The target was a Rap1a immunity protein domain-containing protein from an unclassified Sphingomonas. Its binding site combined helical stretches rich in aspartate with neighbouring loops that offered proline, valine and leucine side chains. The binder was a nanobody, a single antibody domain with three variable loops, CDR1 to CDR3.

Target sequence: MHRIFAVFCLSLSVPAAGQAARTFPILRAGQPVVCADLNDGDQDLREVMRQWIIGFWSGMNVGERAQAGSVGRNTSASGVFGEIALFCKSHPSMLIDQATFAVRERMRKAGN

Starting nanobody: EVQLVESGGGLVQAGGSLRLSCVASGIGASVNHVAWYRQPPGNERDWVATITSKNAYYADSVKGRFTVSRDNAKNTLYLQMNSLEPEDTATYYCWDPLKNIWGQGTLVTVSS

In silico complex, binder last:
């Protein structure tokens, strides 16, 4: 068991000989678009990003279905986009998935 | 169909410079949404640089050393890489998130 923890720690950047397969790369291949594009990208790119944000946010809510009021219950899709766009102004180099997760966690802590 | 082709990679000593190109070809080809990524050996793809209509944005690890630029008349995105370090060793990709098209990649190896 302790050897397994050591291998796990060492494999964060160098997995054991290609044997540490990642079985769900689809999420990793999703939208590695930088946060700045939500504000500075052209209209088509921004719309693709917004649709991805809703899907990601909703998927996390579905996965947490036991929580009353799910995150964002007291706001709209456009309210969510506004909060993330504001966050992206101060974090333009953050990836959009990281920014979406951070804003959602902020809303959770605020009781939304 | 649109294709992205990276070039300009190679072996360079630490402190050296390389200039990468990403050429978009095909009907409707454009580099307006295209950005630079890299995949270090054994690691996930990381965002490197994005140029929007307003600004250029960089990962913290490359700020001040790398410069992204675009020539829309040639459908070409560039990455000028200066003061290269061994940790810059990676396959460099360009990606169009709107069309979900990656280039084939160009290998950059920085020796100490």
């Amino acid at each position: 068991m302790h050897r397994i923890f050591a291998v796990f720690c060492l494999s964060l950047s160098v997995p054991a000989a290609g044997q540490a397969a990642r079985t769900f790369p689809i999420l990793r291949a999703g939208q590695p678009v930088v946060c700045a594009d939500l504000n500075d990208g052209d209209q088509d790119l921004r719309e693709v990003m917004r649709q991805w944000i809703i899907g990601f946010w909703s998927g996390m809510n579905v996965g947490e279905r036991a929580q009353a009021g799910s995150v964002g219950r007291n706001t709209s899709a456009s309210g969510v986009f506004g909060e993330i766009a504001l966050f992206c102004k101060s974090h333009p180099s953050m990836l959009i998935d990281q920014a979406t997760f951070a804003v959602r966690e902020r809303m959770r802590k605020a009781g939304n | 169909e649109v294709q992205l082709v990276e070039s300009g990679g190679g072996l360079v000593q630490a402190g050296g410079s390389l200039r990468l190109s990403c050429v978009a070809s095909g009907i409707g080809a454009s580099v307006n949404h295209v950005a630079w990524y890299r995949q270090p050996p054994g690691n996930e793809r990381d965002w490197v640089a994005t140029i929007t209509s307003k600004n250029a944005y960089y990962a913290d690890s490359v700020k001040g050393r790398f410069t992204v630029s675009r020539d829309n008349a040639k459908n070409t995105l560039y990455l000028q890489m200066n003061s290269l370090e061994p940790e810059d060793t990676a396959t460099y990709y360009c990606w169009d998130p709107l069309k979900n098209i990656w280039g084939q990649g160009t290998l950059v190896t920085v020796s100490s």

All structures and changes in binding described here came from computer prediction, and none from experiment. Residues are numbered sequentially along each chain, not by an antibody convention.

In the starting model, the nanobody's CDR2 gathered around target Asp40, while His33 of CDR1 hydrogen-bonded to target Asp42. CDR3 lay across the target's Pro32, Val33, Asp44, Leu45 and Val48. The framework also took part: Tyr37 hydrogen-bonded to the backbone of target Pro32, and Trp47 rested on target Val34, Ser93 and Leu95. Each mutant was made from, and compared with, the working design, meaning the best design up to that point.

## Mutant 1: positions 57 and 58

Methionine in place of Tyr57 and leucine in place of Tyr58, both in CDR2, ranked far lower than the starting design. Tyr57 had lain against target Ala36 and Pro92 and hydrogen-bonded to Asp40, while the backbone of Tyr58 had bonded to target Ser93. The mutant could not be placed reliably on the target. Methionine has neither a ring nor a hydroxyl, which may explain the loss, although the two mutations were not separated.

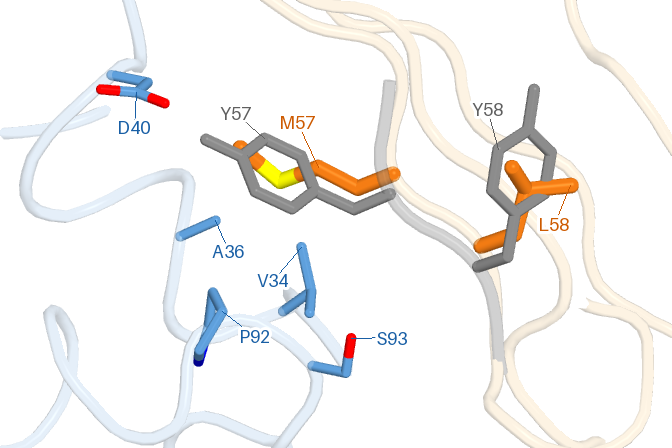
Methionine in place of Tyr57 and leucine in place of Tyr58, with old side chains in gray, new ones in orange, and target residues, including Ala36, Asp40, Pro92 and Ser93, in blue. The close-ups each come from a single predicted structure, whose polar contacts are dashed; some don't hold up in repeat predictions, and the text doesn't count them.

## Mutant 2: positions 53 and 98

With threonine in place of Ser53 in CDR2 and tyrosine in place of Leu98 in CDR3, predicted affinity fell steeply. Ser53 had only grazed target Asp40, whereas Leu98 had sat against the target's helical Asp44 and Val48. A bulky ring may have fitted poorly there, but no dependable complex emerged to show which mutation was responsible.

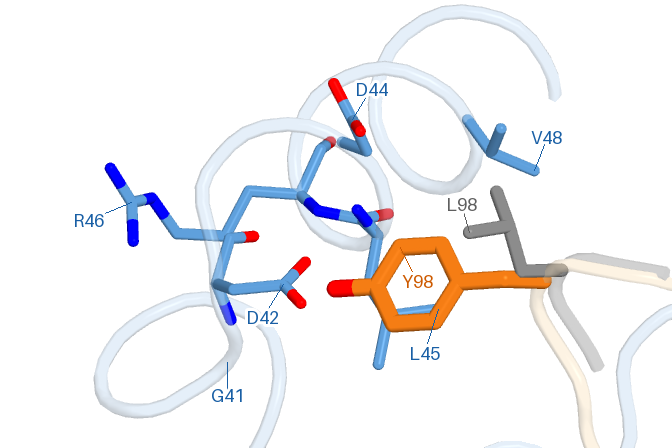
Tyrosine in place of Leu98, near target Asp44, Leu45 and Val48.

## Mutant 3: positions 58 and 98

Leucine in place of Tyr58, paired with proline in place of Leu98, was expected to reduce affinity greatly. The original residues had touched different parts of the target, Tyr58 at Ser93 and Leu98 at Asp44 and Val48, and the new contacts were uncertain. Proline restricts the backbone and could have reshaped CDR3, though the leucine at 58 could also have been at fault.

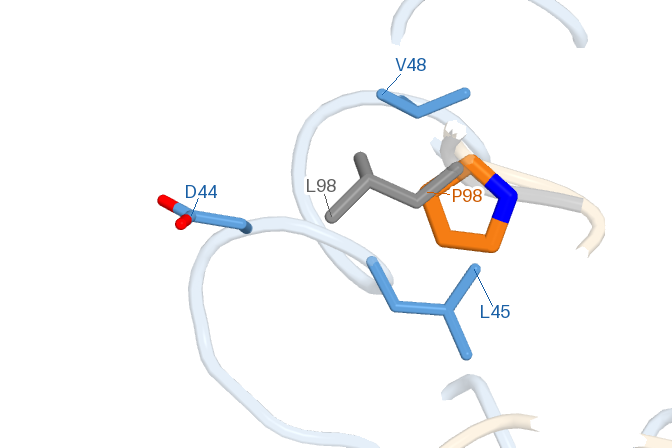
Proline in place of Leu98, beside target Asp44, Leu45 and Val48.

## Mutant 4: position 95

Methionine in place of Trp95 in CDR3 ranked much lower. The tryptophan had covered target Pro32 and Val33, and without it the prediction found no convincing binding arrangement. A slim, flexible chain probably could not replace the broad ring against this loop, even though both are hydrophobic.

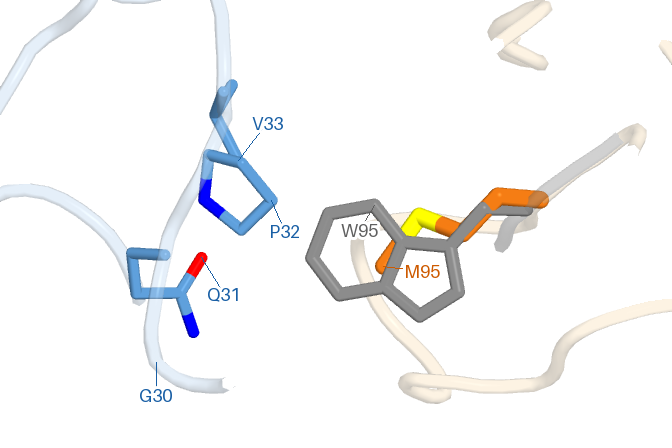
Methionine in place of Trp95, with the target segment from Gly30 to Val33.

## Mutant 5: position 54

Predicted affinity fell sharply with arginine in place of Lys54 in CDR2. The lysine had leaned on target Asp40, while the mutant's position on the target was unresolved. Both residues are positively charged, so the shape of arginine's broad, flat tip may have mattered, but the contacts did not explain so large a loss.

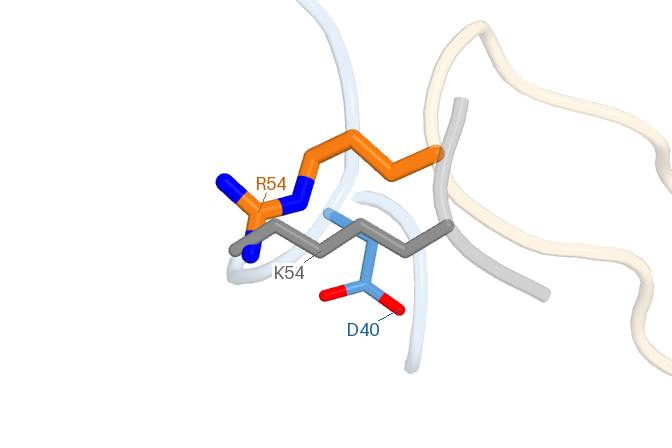
Arginine in place of Lys54, next to target Asp40.

## Mutant 6: position 50

Asparagine in place of Thr50 in CDR2 was expected to reduce affinity substantially. Threonine had touched target Val34, and the mutant gave no trustworthy model of the interface. Threonine has a methyl group that suits a valine neighbour, and a polar amide was plausibly a poorer partner.

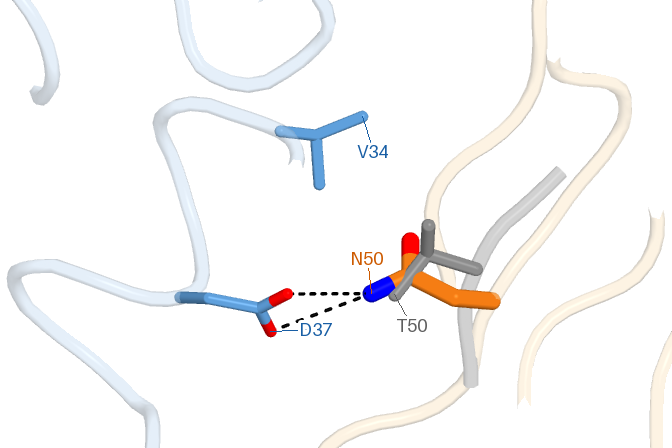
Asparagine in place of Thr50, with target Val34 and Asp37.

## Mutant 7: position 33

The mutant with aspartate in place of His33 in CDR1 ranked far lower. Histidine had hydrogen-bonded to target Asp42, whereas aspartate normally cannot donate such a bond from its side chain and carries the same negative charge. A lost bond and repulsion were reasonable inferences, although the new complex was too uncertain to confirm either.

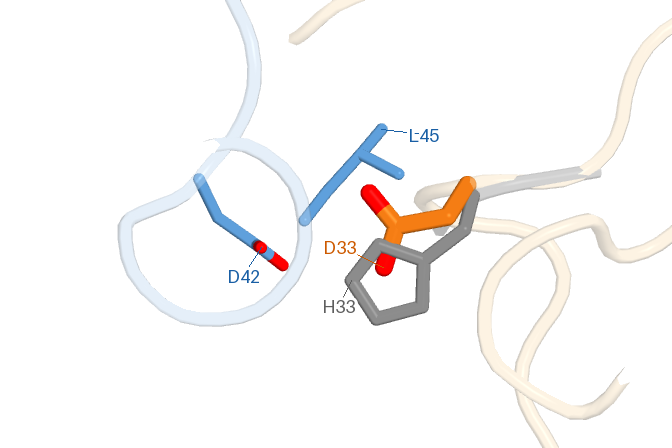
Aspartate in place of His33, near target Asp42 and Leu45.

## Mutant 8: positions 33 and 52

Tyrosine in place of His33, together with histidine in place of Thr52 in CDR2, brought a large fall in predicted affinity. His33 had bonded to target Asp42, and Thr52 had rested against target Asp40. Both replacements can form hydrogen bonds, but both are larger, so one or both may have crowded the aspartates. No reliable arrangement was found for the pair.

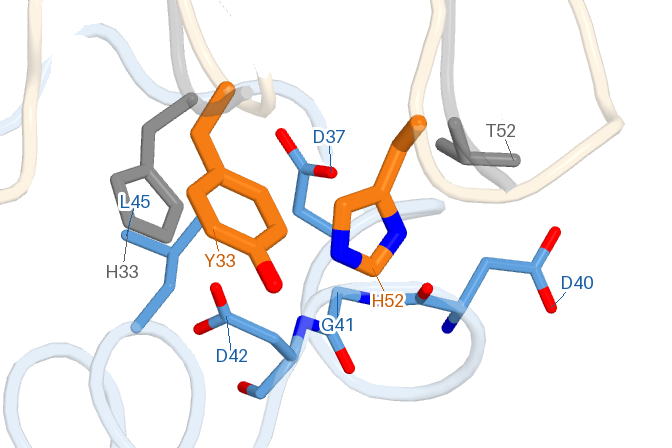
Tyrosine in place of His33 and histidine in place of Thr52, around target Asp40, Gly41 and Asp42.

## Mutant 9: positions 55 and 97

Lysine in place of Asn55 in CDR2 and tryptophan in place of Pro97 in CDR3 ranked much lower. Asn55 had been at the very edge of contact with target Asp40, while Pro97 had nestled against target Val33 and Leu45. The mutant had no well-defined placement. Tryptophan's large, rigid ring may have been hard to accommodate, but its effect could not be separated from that of the lysine.

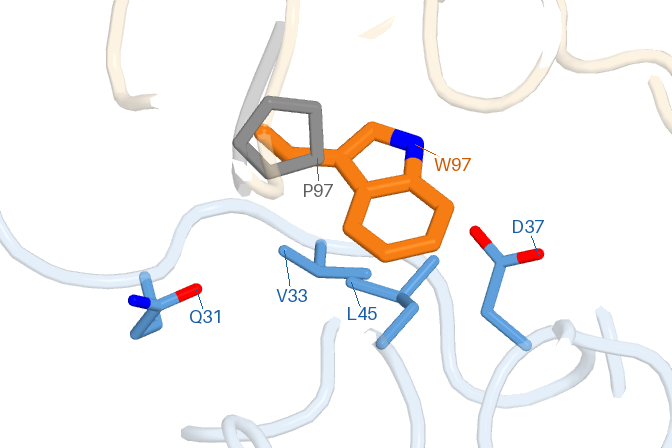
Tryptophan in place of Pro97, among target Gln31, Val33, Asp37 and Leu45.

## Mutant 10: positions 30 and 98

Asparagine in place of Ser30 in CDR1 and valine in place of Leu98 were together expected to enhance affinity. Position 30 had no consistent contact with the target before or after. Where leucine had touched target Asp44 and Val48, valine touched Asp44 and Leu45. In CDR2, Thr52 gained a hydrogen bond to target Asp40, and Ser53 gained one to that residue's backbone.

The shorter valine may have let the nanobody settle differently against the helix, improving bonds some distance away. An indirect effect of Asn30 remained possible, so neither mutation could be credited alone. Both were carried forward in the new working design.

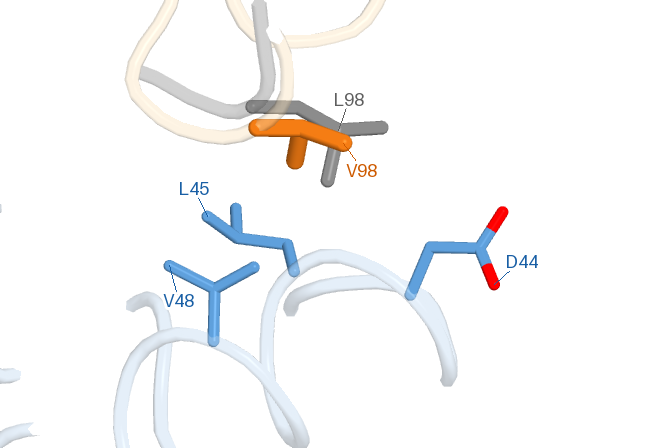
Valine in place of Leu98, with target Asp44, Leu45 and Val48.

## Mutant 11: positions 50 and 54

Serine in place of Thr50 and arginine in place of Lys54 ranked far lower than the new working design. Ser50 only brushed target Val34, Arg54 scarcely reached target Asp40, and the nanobody's Thr52 lost its hydrogen bond to Asp40. Serine lacks threonine's methyl group, which was consistent with the looser contact. However, the arginine alone had caused a large predicted loss earlier, so serine's share was unknown.

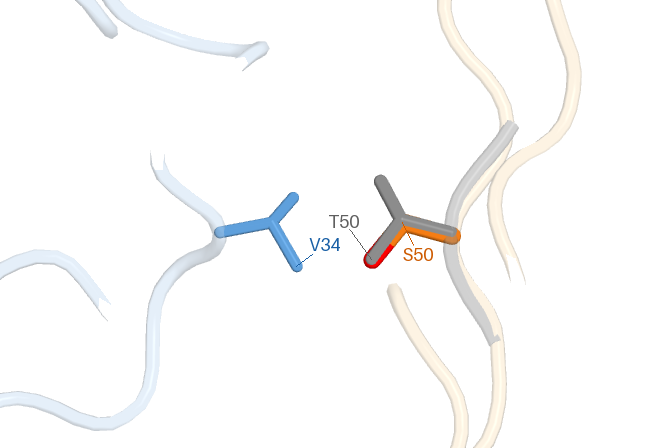
Serine in place of Thr50, beside target Val34.

## Mutant 12: position 52

With methionine in place of Thr52, predicted affinity fell a long way. Threonine had both touched and hydrogen-bonded to target Asp40, and the mutant could not be positioned with confidence. Methionine is longer and has no hydroxyl. Like the earlier mutant containing histidine here, the result suggested a need for a compact polar side chain.

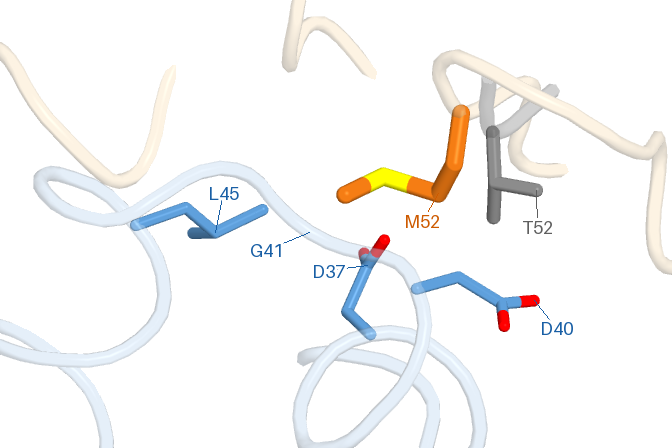
Methionine in place of Thr52, near target Asp37, Asp40, Gly41 and Leu45.

## Mutant 13: positions 57 and 98

Serine in place of Tyr57, combined with isoleucine in place of Val98, was expected to reduce affinity greatly. Tyr57 had spanned target Ala36, Pro92 and Asp40, and Val98 had lain on target Asp44 and Leu45. Serine keeps a hydroxyl but lacks the ring's surface and reach, while isoleucine restores the bulk of leucine. Either could have mattered, and the prediction left the new contacts unsettled.

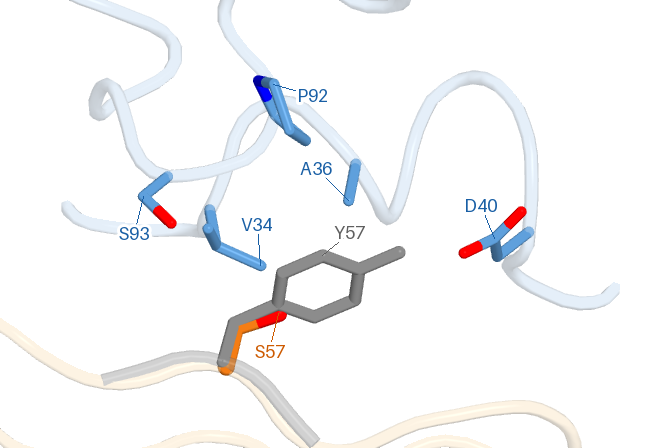
Serine in place of Tyr57, with target Ala36, Asp40 and Pro92.

## Mutant 14: positions 33 and 52

Tryptophan in place of His33 and asparagine in place of Thr52 ranked much lower. In the working design, His33 had bonded to target Asp42 and also touched Leu45, while Thr52 had bonded to target Asp40. No credible complex was obtained, although both new residues can donate hydrogen bonds. At one or both positions, size and geometry apparently mattered too.

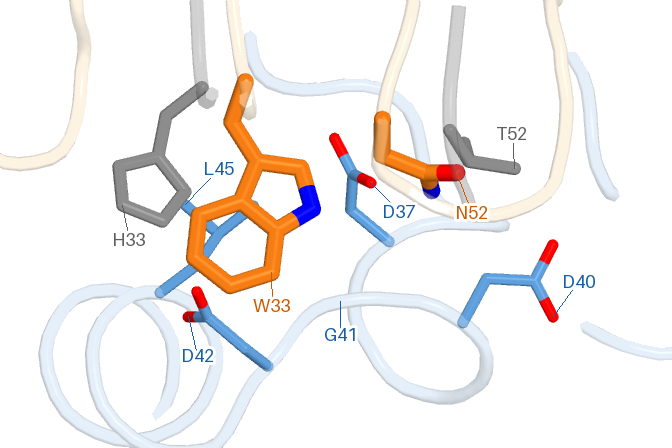
Tryptophan in place of His33 and asparagine in place of Thr52, near target Asp40, Asp42 and Leu45.

## Mutant 15: positions 57 and 58

Asparagine in place of Tyr57 and phenylalanine in place of Tyr58 sent predicted affinity sharply down. By this stage Tyr58 made only marginal contact with target Ser93, whereas Tyr57 still engaged target Ala36, Pro92 and Asp40. Loss of the ring at 57 was therefore the likelier cause, in keeping with the methionine and serine mutants. Still, that position had not been changed alone, and this mutant's binding geometry was uncertain.

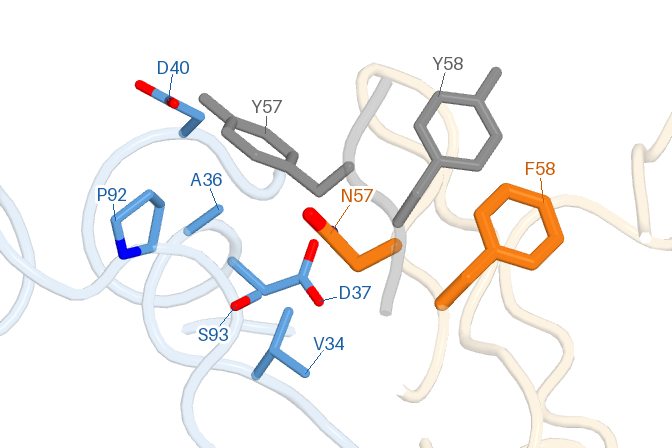
Asparagine in place of Tyr57 and phenylalanine in place of Tyr58, with target Ala36, Asp40, Pro92 and Ser93.

## Mutant 16: position 97

With lysine in place of Pro97, predicted affinity rose. Lysine kept the contacts with target Val33 and Leu45 and added a salt bridge to target Asp37. Its hydrocarbon stem could lie along the nonpolar residues while its charged tip reached the acid, a combination that neither proline nor tryptophan offers. This gain apparently outweighed the loss of contact between the nanobody's Trp95 and target Pro32, and the mutation was kept.

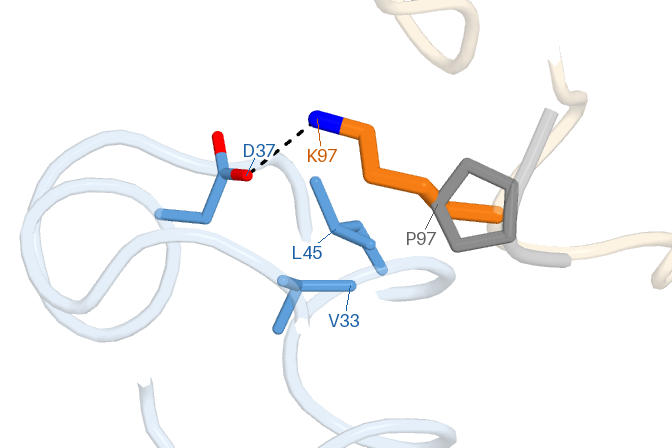
Lysine in place of Pro97, with target Val33, Asp37 and Leu45.

## The resulting design and what the predictions favored

The best design overall was mutant 16, which carried asparagine in place of Ser30, lysine in place of Pro97 and valine in place of Leu98. It ranked far higher than the start, and its interface was predicted with moderate confidence.

Final nanobody: EVQLVESGGGLVQAGGSLRLSCVASGIGANVNHVAWYRQPPGNERDWVATITSKNAYYADSVKGRFTVSRDNAKNTLYLQMNSLEPEDTATYYCWDKVKNIWGQGTLVTVSS

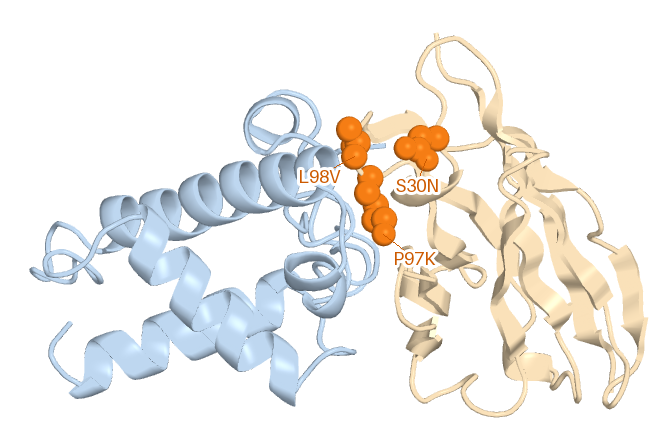
The whole final complex, with the target in pale blue, the nanobody in pale orange and the side chains that differ from the start as orange spheres.

The predictions favored a binder that met the target's aspartates with well-fitted hydrogen-bond donors or positive charges. His33 served target Asp42, and Thr52, Ser53 and Lys54 surrounded target Asp40. Lys97, the only improvement traced to a single mutation, paired with target Asp37 while covering Val33 and Leu45. In the final model, framework Glu44 also formed a salt bridge with target Arg28.

Elsewhere, the favored binder had aromatic rings at 47, 57 and 95 against the target's loops, threonine at 50 against target Val34, and a compact valine at 98 against the helix, though the valine was introduced only alongside Asn30. The single mutations argued against an acid at 33, asparagine at 50, methionine at 52 or 95, and even the conservative arginine at 54. Less directly, the paired mutations argued against larger rings at 33, bulky aromatics at 97 or 98, and removing the ring at 57.